# Design review: a minibinder against a Halomonadaceae phage tail assembly protein

The target was a phage tail assembly protein from Halomonadaceae.

Target sequence: MTFVLKSVPDITVPVTIQVPGEAEAKTIEARWRLHPVSRTQELLEQQRLGELTDEALVGQDLLGLEGITDEAGEAVPFSDELVAQLLDIAYVRRPLVLSWFAAQQGRAEAAAKN

Starting binder sequence: NKLSLKEKRKLLEDNGQTFVYMYYYMKLKEESEFKNLSFEEFDKLVEEGDDEKILEHFPNYKEMLPEIDKMIESFKN

Structure prediction before any mutation:
Amino acid sequence: MTFVLKSVPDITVPVTIQVPGEAEAKTIEARWRLHPVSRTQELLEQQRLGELTDEALVGQDLLGLEGITDEAGEAVPFSDELVAQLLDIAYVRRPLVLSWFAAQQGRAEAAAKN
Amino acid sequence: NKLSLKEKRKLLEDNGQTFVYMYYYMKLKEESEFKNLSFEEFDKLVEEGDDEKILEHFPNYKEMLPEIDKMIESFKN
């Protein structure tokens, strides 16, 4: 078994969404770009300084979403429009954004589940 | 300034600054000699409104609140 050093690694993590008024949580999959620890710290500092928004950080690092369907049960393809729509939904925004942090920490679990 | 950490978290999130919350967790953890609380455990304490337990694990926590409050005040512009 060989550890492979990647120049632009990524990881797929579950995102657990609690829809208000529904008893059952939903889980989708988010694929995130991974950064070296120093870059992760820089990105968080940029937001603290008002230089980086949630939308900008998600836009640069979110590489894919799976497990989203419309009301007809059809898969909704990953797009910038889908991401903008999801970030405008508070109960989706939070677990999605927190999953970025879980990904950077090497954790496979959605942060908002618990 | 009378807001709970849960309420402050929501204001940060509503204003597109959710990652600032993670920044402060990382700073608190880095500066704490005594705590191995994971982000998930920390966030759960915030969600439950157990600020006393947060302070117990991160006694430096209240030193960071003025900076958070300043950022929240800036959202009113």

All structures and binding outcomes described here were computational predictions, not measurements.

## 1. F19H

The binder edit F19H was predicted to impair binding, so the starting design remained the incumbent, the best design so far. From a loop, F19 had reached target L44, L57, V58, V97 and W100. The variant could not be placed reliably, perhaps because histidine was too polar for this hydrophobic patch.

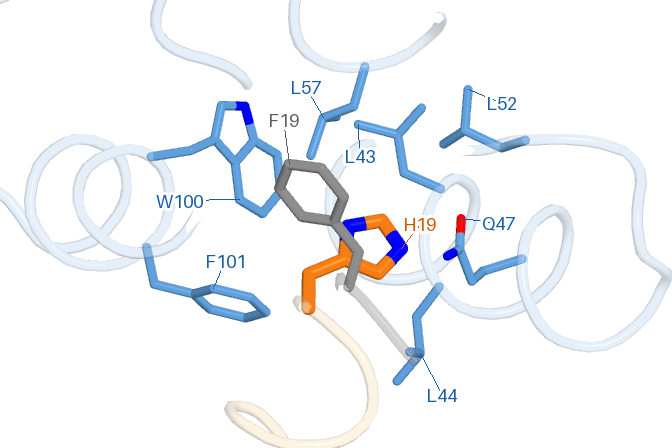
F19H, with the old side chain gray, the new one orange, and target residues including L44, L57 and W100 blue. The close-ups each come from a single predicted structure, whose polar contacts are dashed; the text goes by what most predictions agree on, which may be fewer bonds.

## 2. M22N and K44N

Together, M22N and K44N ranked worse than the incumbent. Binder M22, in helix 2, had rested against target V97, L98, W100 and F101, whereas binder K44, in helix 3, had no lasting contact. No dependable complex emerged. A polar amide on that nonpolar surface was the likelier cause, though neither edit was tested alone.

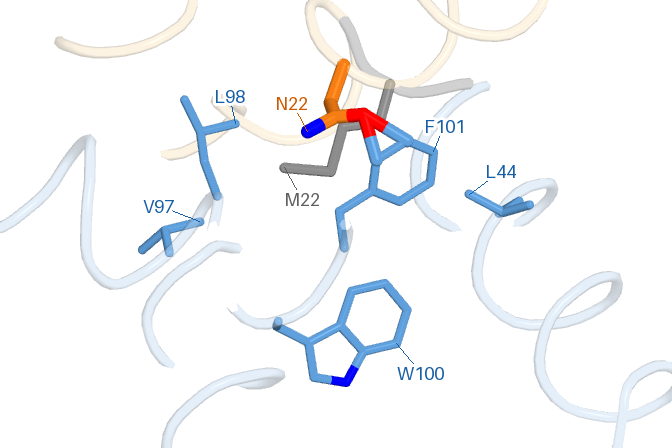
M22N beside target V97, L98, W100 and F101.

## 3. Y23E and M71F

With Y23E and M71F, the design was expected to be a weaker binder. Binder Y23, in helix 2, had lain across target L44, E45 and R48, hydrogen bonding to the last two. Binder M71, in helix 5, had also touched R48. The variant's placement was uncertain, but losing the tyrosine's broad ring may have mattered.

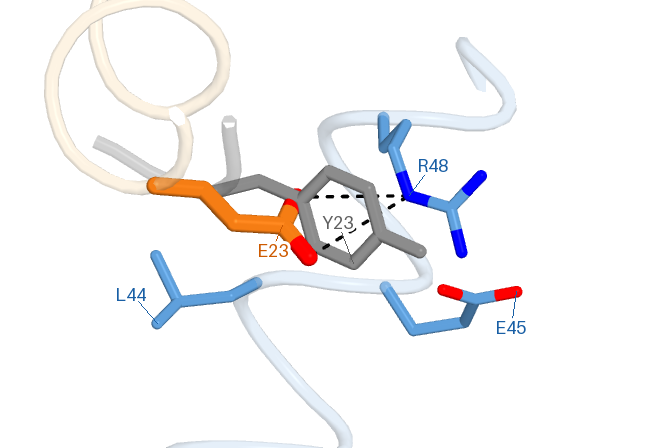
Y23E beside target L44, E45 and R48.

## 4. R9Q and F19L

The pair R9Q and F19L was predicted to bind far better and became the incumbent. In helix 1, Q9 still touched target R94 but no longer set a positive charge beside it. Binder L19 kept target L44, Q47, V97 and W100, gained L98, and lost D54, L57 and V58. Relieved repulsion, a better aliphatic fit, or both could have explained the gain.

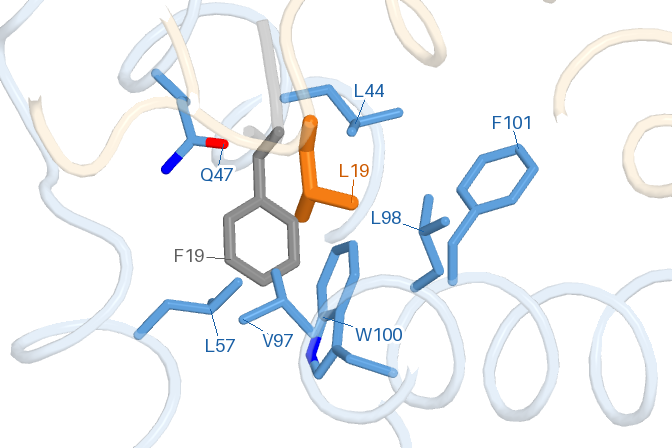
F19L among target L44, Q47, V97, L98 and W100.

## 5. K29Q and Y61F

K29Q in helix 2 and Y61F in helix 5 were jointly predicted to be helpful and were carried forward. Neither position steadily touched the target before or after, and binder Q17 and V20 lost their packing against target Q47. The contacts did not explain the improvement.

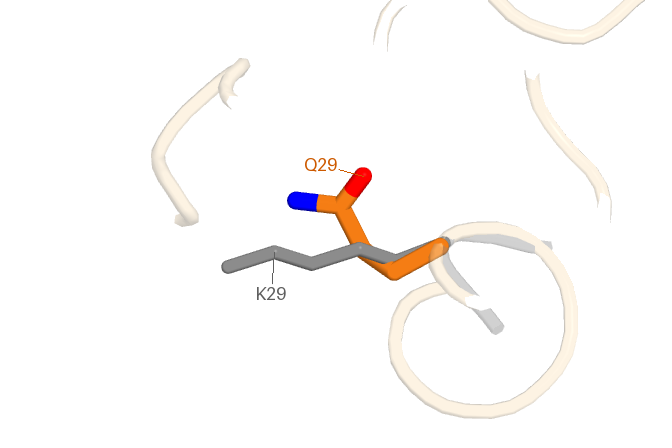
K29Q, with no target residue near enough to draw.

## 6. G16L and Q17F

The loop edits G16L and Q17F ranked far worse. The backbone of binder G16 had hydrogen bonded to target Q47 and D54, while binder Q17 only grazed the surface. Two bulky hydrophobic groups may have disturbed the loop, but no reliable complex was available to show how.

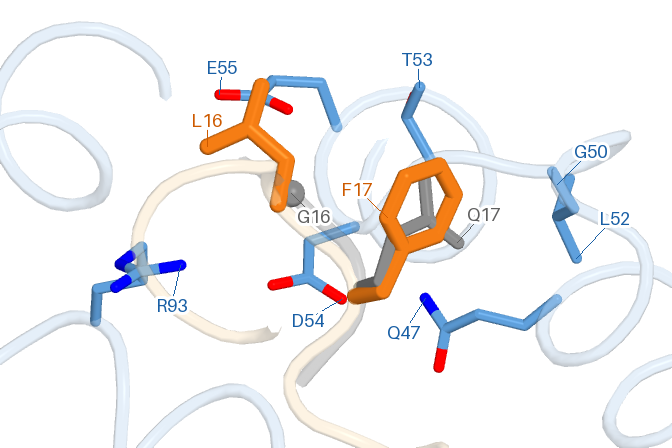
G16L and Q17F near target Q47, T53 and D54.

## 7. L19V and M22I

Combining L19V with M22I was predicted to be harmful. Binder V19 reached target L57 but lost V97, L98 and W100, while binder I22 kept target L98 and F101 and added L44. Binder Y25 also came off target F101. Valine may have been too short to span the patch, although the isoleucine could have contributed.

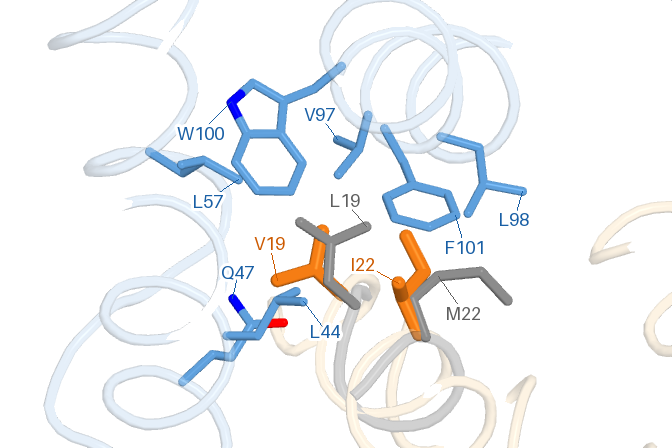
L19V and M22I among target L44, L57, V97, L98 and F101.

## 8. G16Q and Y23E

The design carrying G16Q and Y23E was predicted to bind worse. Binder Q16 kept its backbone bonds, packed against target T53 and D54, and bonded to the backbone of target E55. Binder E23 retained the tyrosine's partners and formed a salt bridge with target R48. These added contacts left the decline unexplained, though both trials containing Y23E had lost ground.

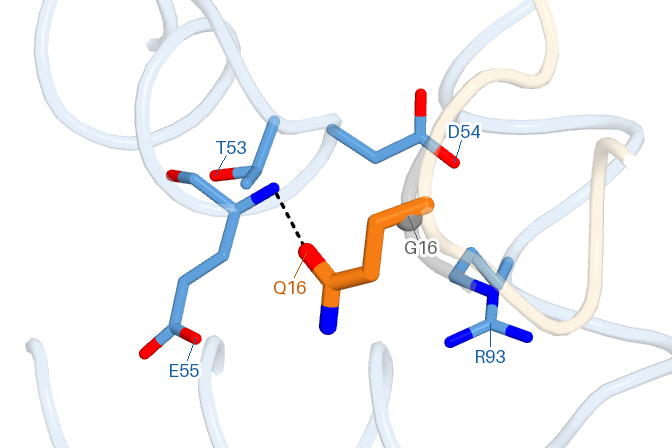
G16Q beside target T53, D54, E55 and R93.

## 9. L19Q

On its own, L19Q was predicted to impair binding severely. Glutamine kept contact with target Q47 and V97 but lost L44, L98 and W100. The backbone bonds from binder positions 16, 18 and 19 to target Q47 also disappeared, suggesting that a hydrophobic anchor here helped seat the whole loop.

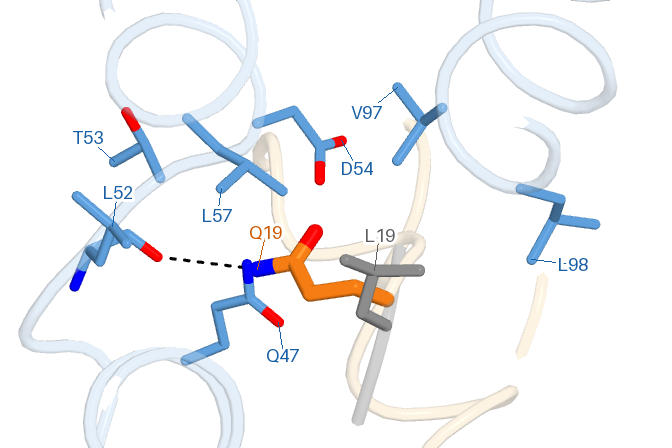
L19Q near target Q47, D54, L57 and V97.

## 10. L19H and M22V

L19H with M22V was expected to give a far weaker binder. The replaced residues had together covered target L44, V97, L98, W100 and F101, and the variant had no trustworthy placement. The result fitted the earlier setbacks with polar residues at binder position 19, but the valine's share was unknown.

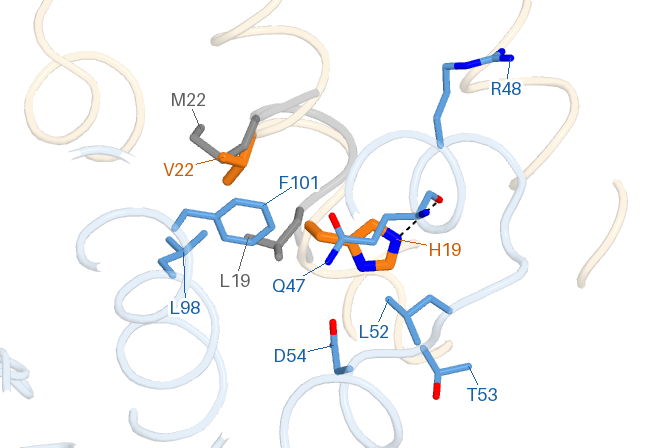
L19H and M22V near target Q47, D54, L98 and F101.

## 11. M22P

M22P was predicted to improve binding and joined the incumbent. Proline preserved the packing against target L98 and F101. Binder Q9 and Y24 gained hydrogen bonds to target R94 and R48, respectively, and binder L19 traded target L98 for L57. Proline often suits a helix's first turn, so it may have steadied the start of helix 2.

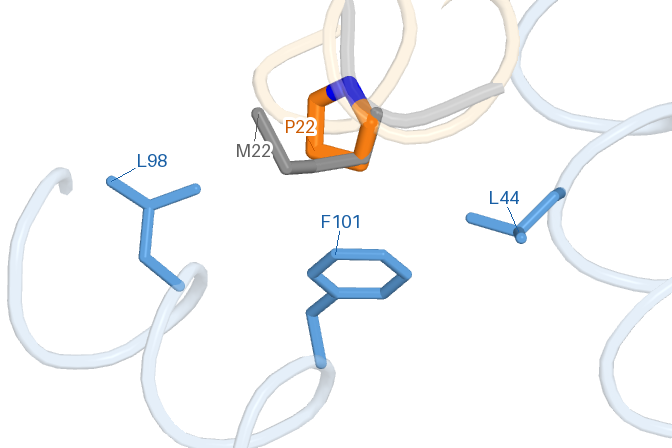
M22P beside target L44, L98 and F101.

## 12. G16Y and S32G

Introduced together, G16Y and S32G ranked better and were kept. Binder Y16 retained the backbone bond to target D54, lost the one to Q47, and packed against D54 and R93. Binder E13 gained a backbone hydrogen bond with target R93. Binder loop position 32 had no steady contact either way, making the tyrosine the more plausible, though unproven, contributor.

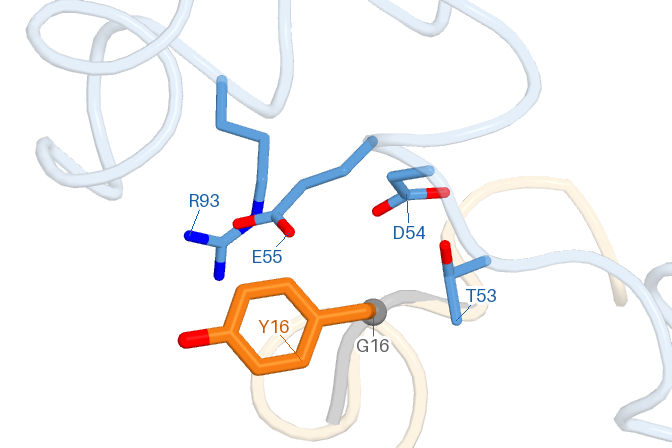
G16Y beside target T53, D54, E55 and R93.

## 13. D14P

The helix 1 edit D14P was predicted to be very harmful. Binder D14 had only brushed target R93, but the neighboring loop's contacts changed. Although binder Q17 and T18 gained some, Y16 lost its packing against target D54 and L19 lost target L57. Proline may have distorted the helix leading into the loop.

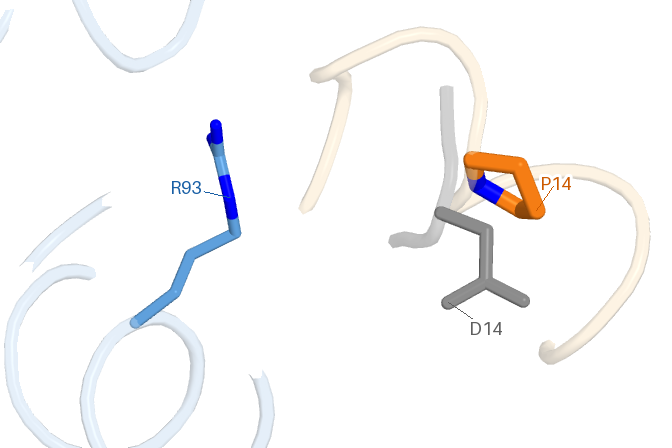
D14P near target R93.

## 14. P22L

With P22L, the design was predicted to bind far worse. Binder P22 had sat against target F101, and the variant could not be positioned with confidence. Hydrophobicity alone seemed insufficient. Since flexible methionine had been accommodated earlier, leucine's branched shape may have mattered alongside the lost rigidity.

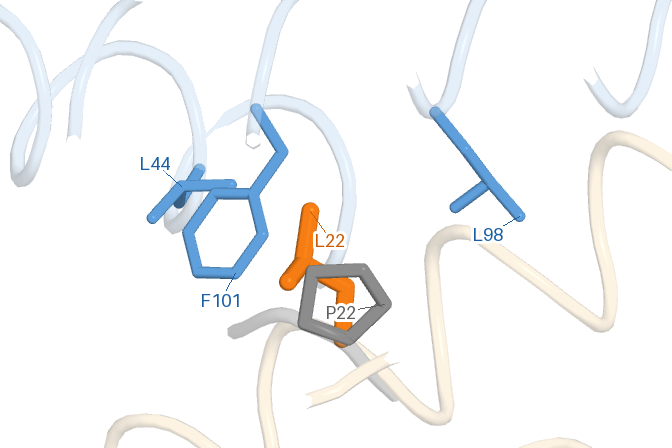
P22L laid onto the earlier design's pose, beside target L44, L98 and F101.

## 15. Y16F and M71W

Y16F plus M71W ranked far worse. Binder F16 kept the tyrosine's contacts and added target E55, while binder W71 extended from target R48 to L49 and G50. The contacts offered no explanation, and the missing hydroxyl could not be separated from the bulky indole as a cause.

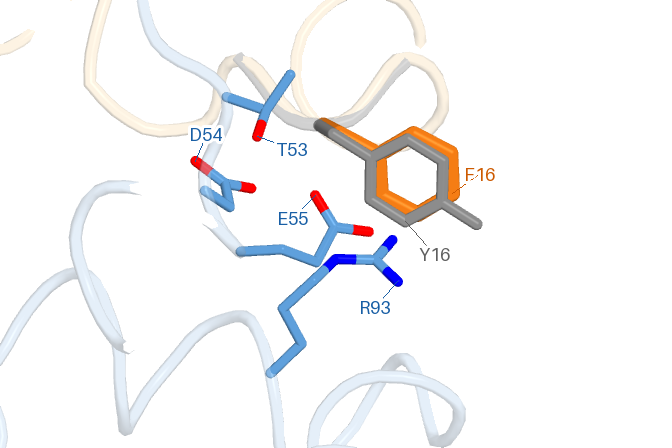
Y16F beside target D54, E55 and R93.

## 16. Y16G and P22M

The reversions Y16G and P22M were predicted to impair binding and were dropped. Binder G16 regained its bond to target Q47 but gave up packing against D54 and R93, while binder M22 touched target L98 and F101. Hydrogen bonds from binder Q9 and E13 to target R94 and R93 vanished. This supported Y16 and P22 as a pair.

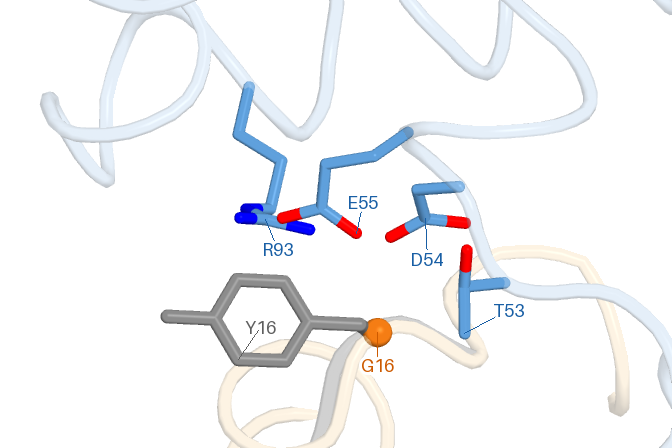
Y16G beside target T53, D54, E55 and R93.

## The final design and what the predictions favored

The best design came from trial 12 and ranked far better than the start, with a confidently predicted interface. It carried R9Q, G16Y, F19L, M22P, K29Q, S32G and Y61F.

Final binder sequence: NKLSLKEKQKLLEDNYQTLVYPYYYMKLQEEGEFKNLSFEEFDKLVEEGDDEKILEHFPNFKEMLPEIDKMIESFKN

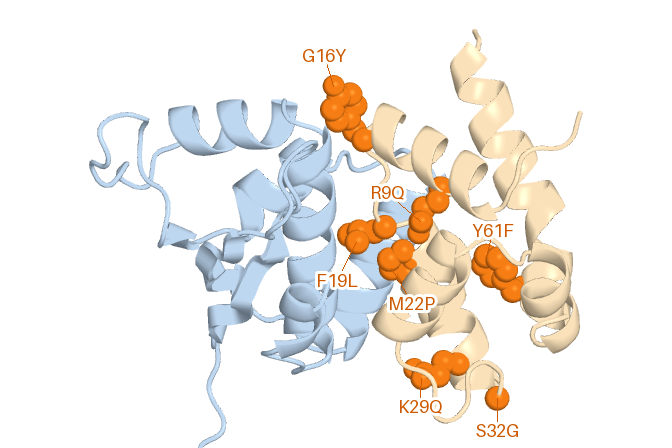
The final complex, with the target pale blue, the binder pale orange and side chains that differ from the start as orange spheres.

The predictions favored a hydrophobic anchor at binder position 19, with leucine facing target L44, L57, V97 and W100, and proline at position 22 against target F101. Around these, the binder loop hydrogen bonded to target Q47 and D54, and its Y16 leaned on target D54 and R93. Binder Y25, M26 and F39 also covered target F101 but were never edited.

Near target R94, the favored design placed neutral Q9 and acidic E13 and D43. It met target R48 with Y23, Y24, M71 and acidic E67. Of the retained edits, only M22P was tested alone.

The predictions argued most directly against histidine or glutamine at binder position 19, leucine at 22 and proline at 14. Paired edits also cast doubt on valine at 19 and glutamate at 23. Extra contacts at the rim did not reliably improve predicted binding, and the favored arrangement remained a well-fitted nonpolar center with an undisturbed loop beside it.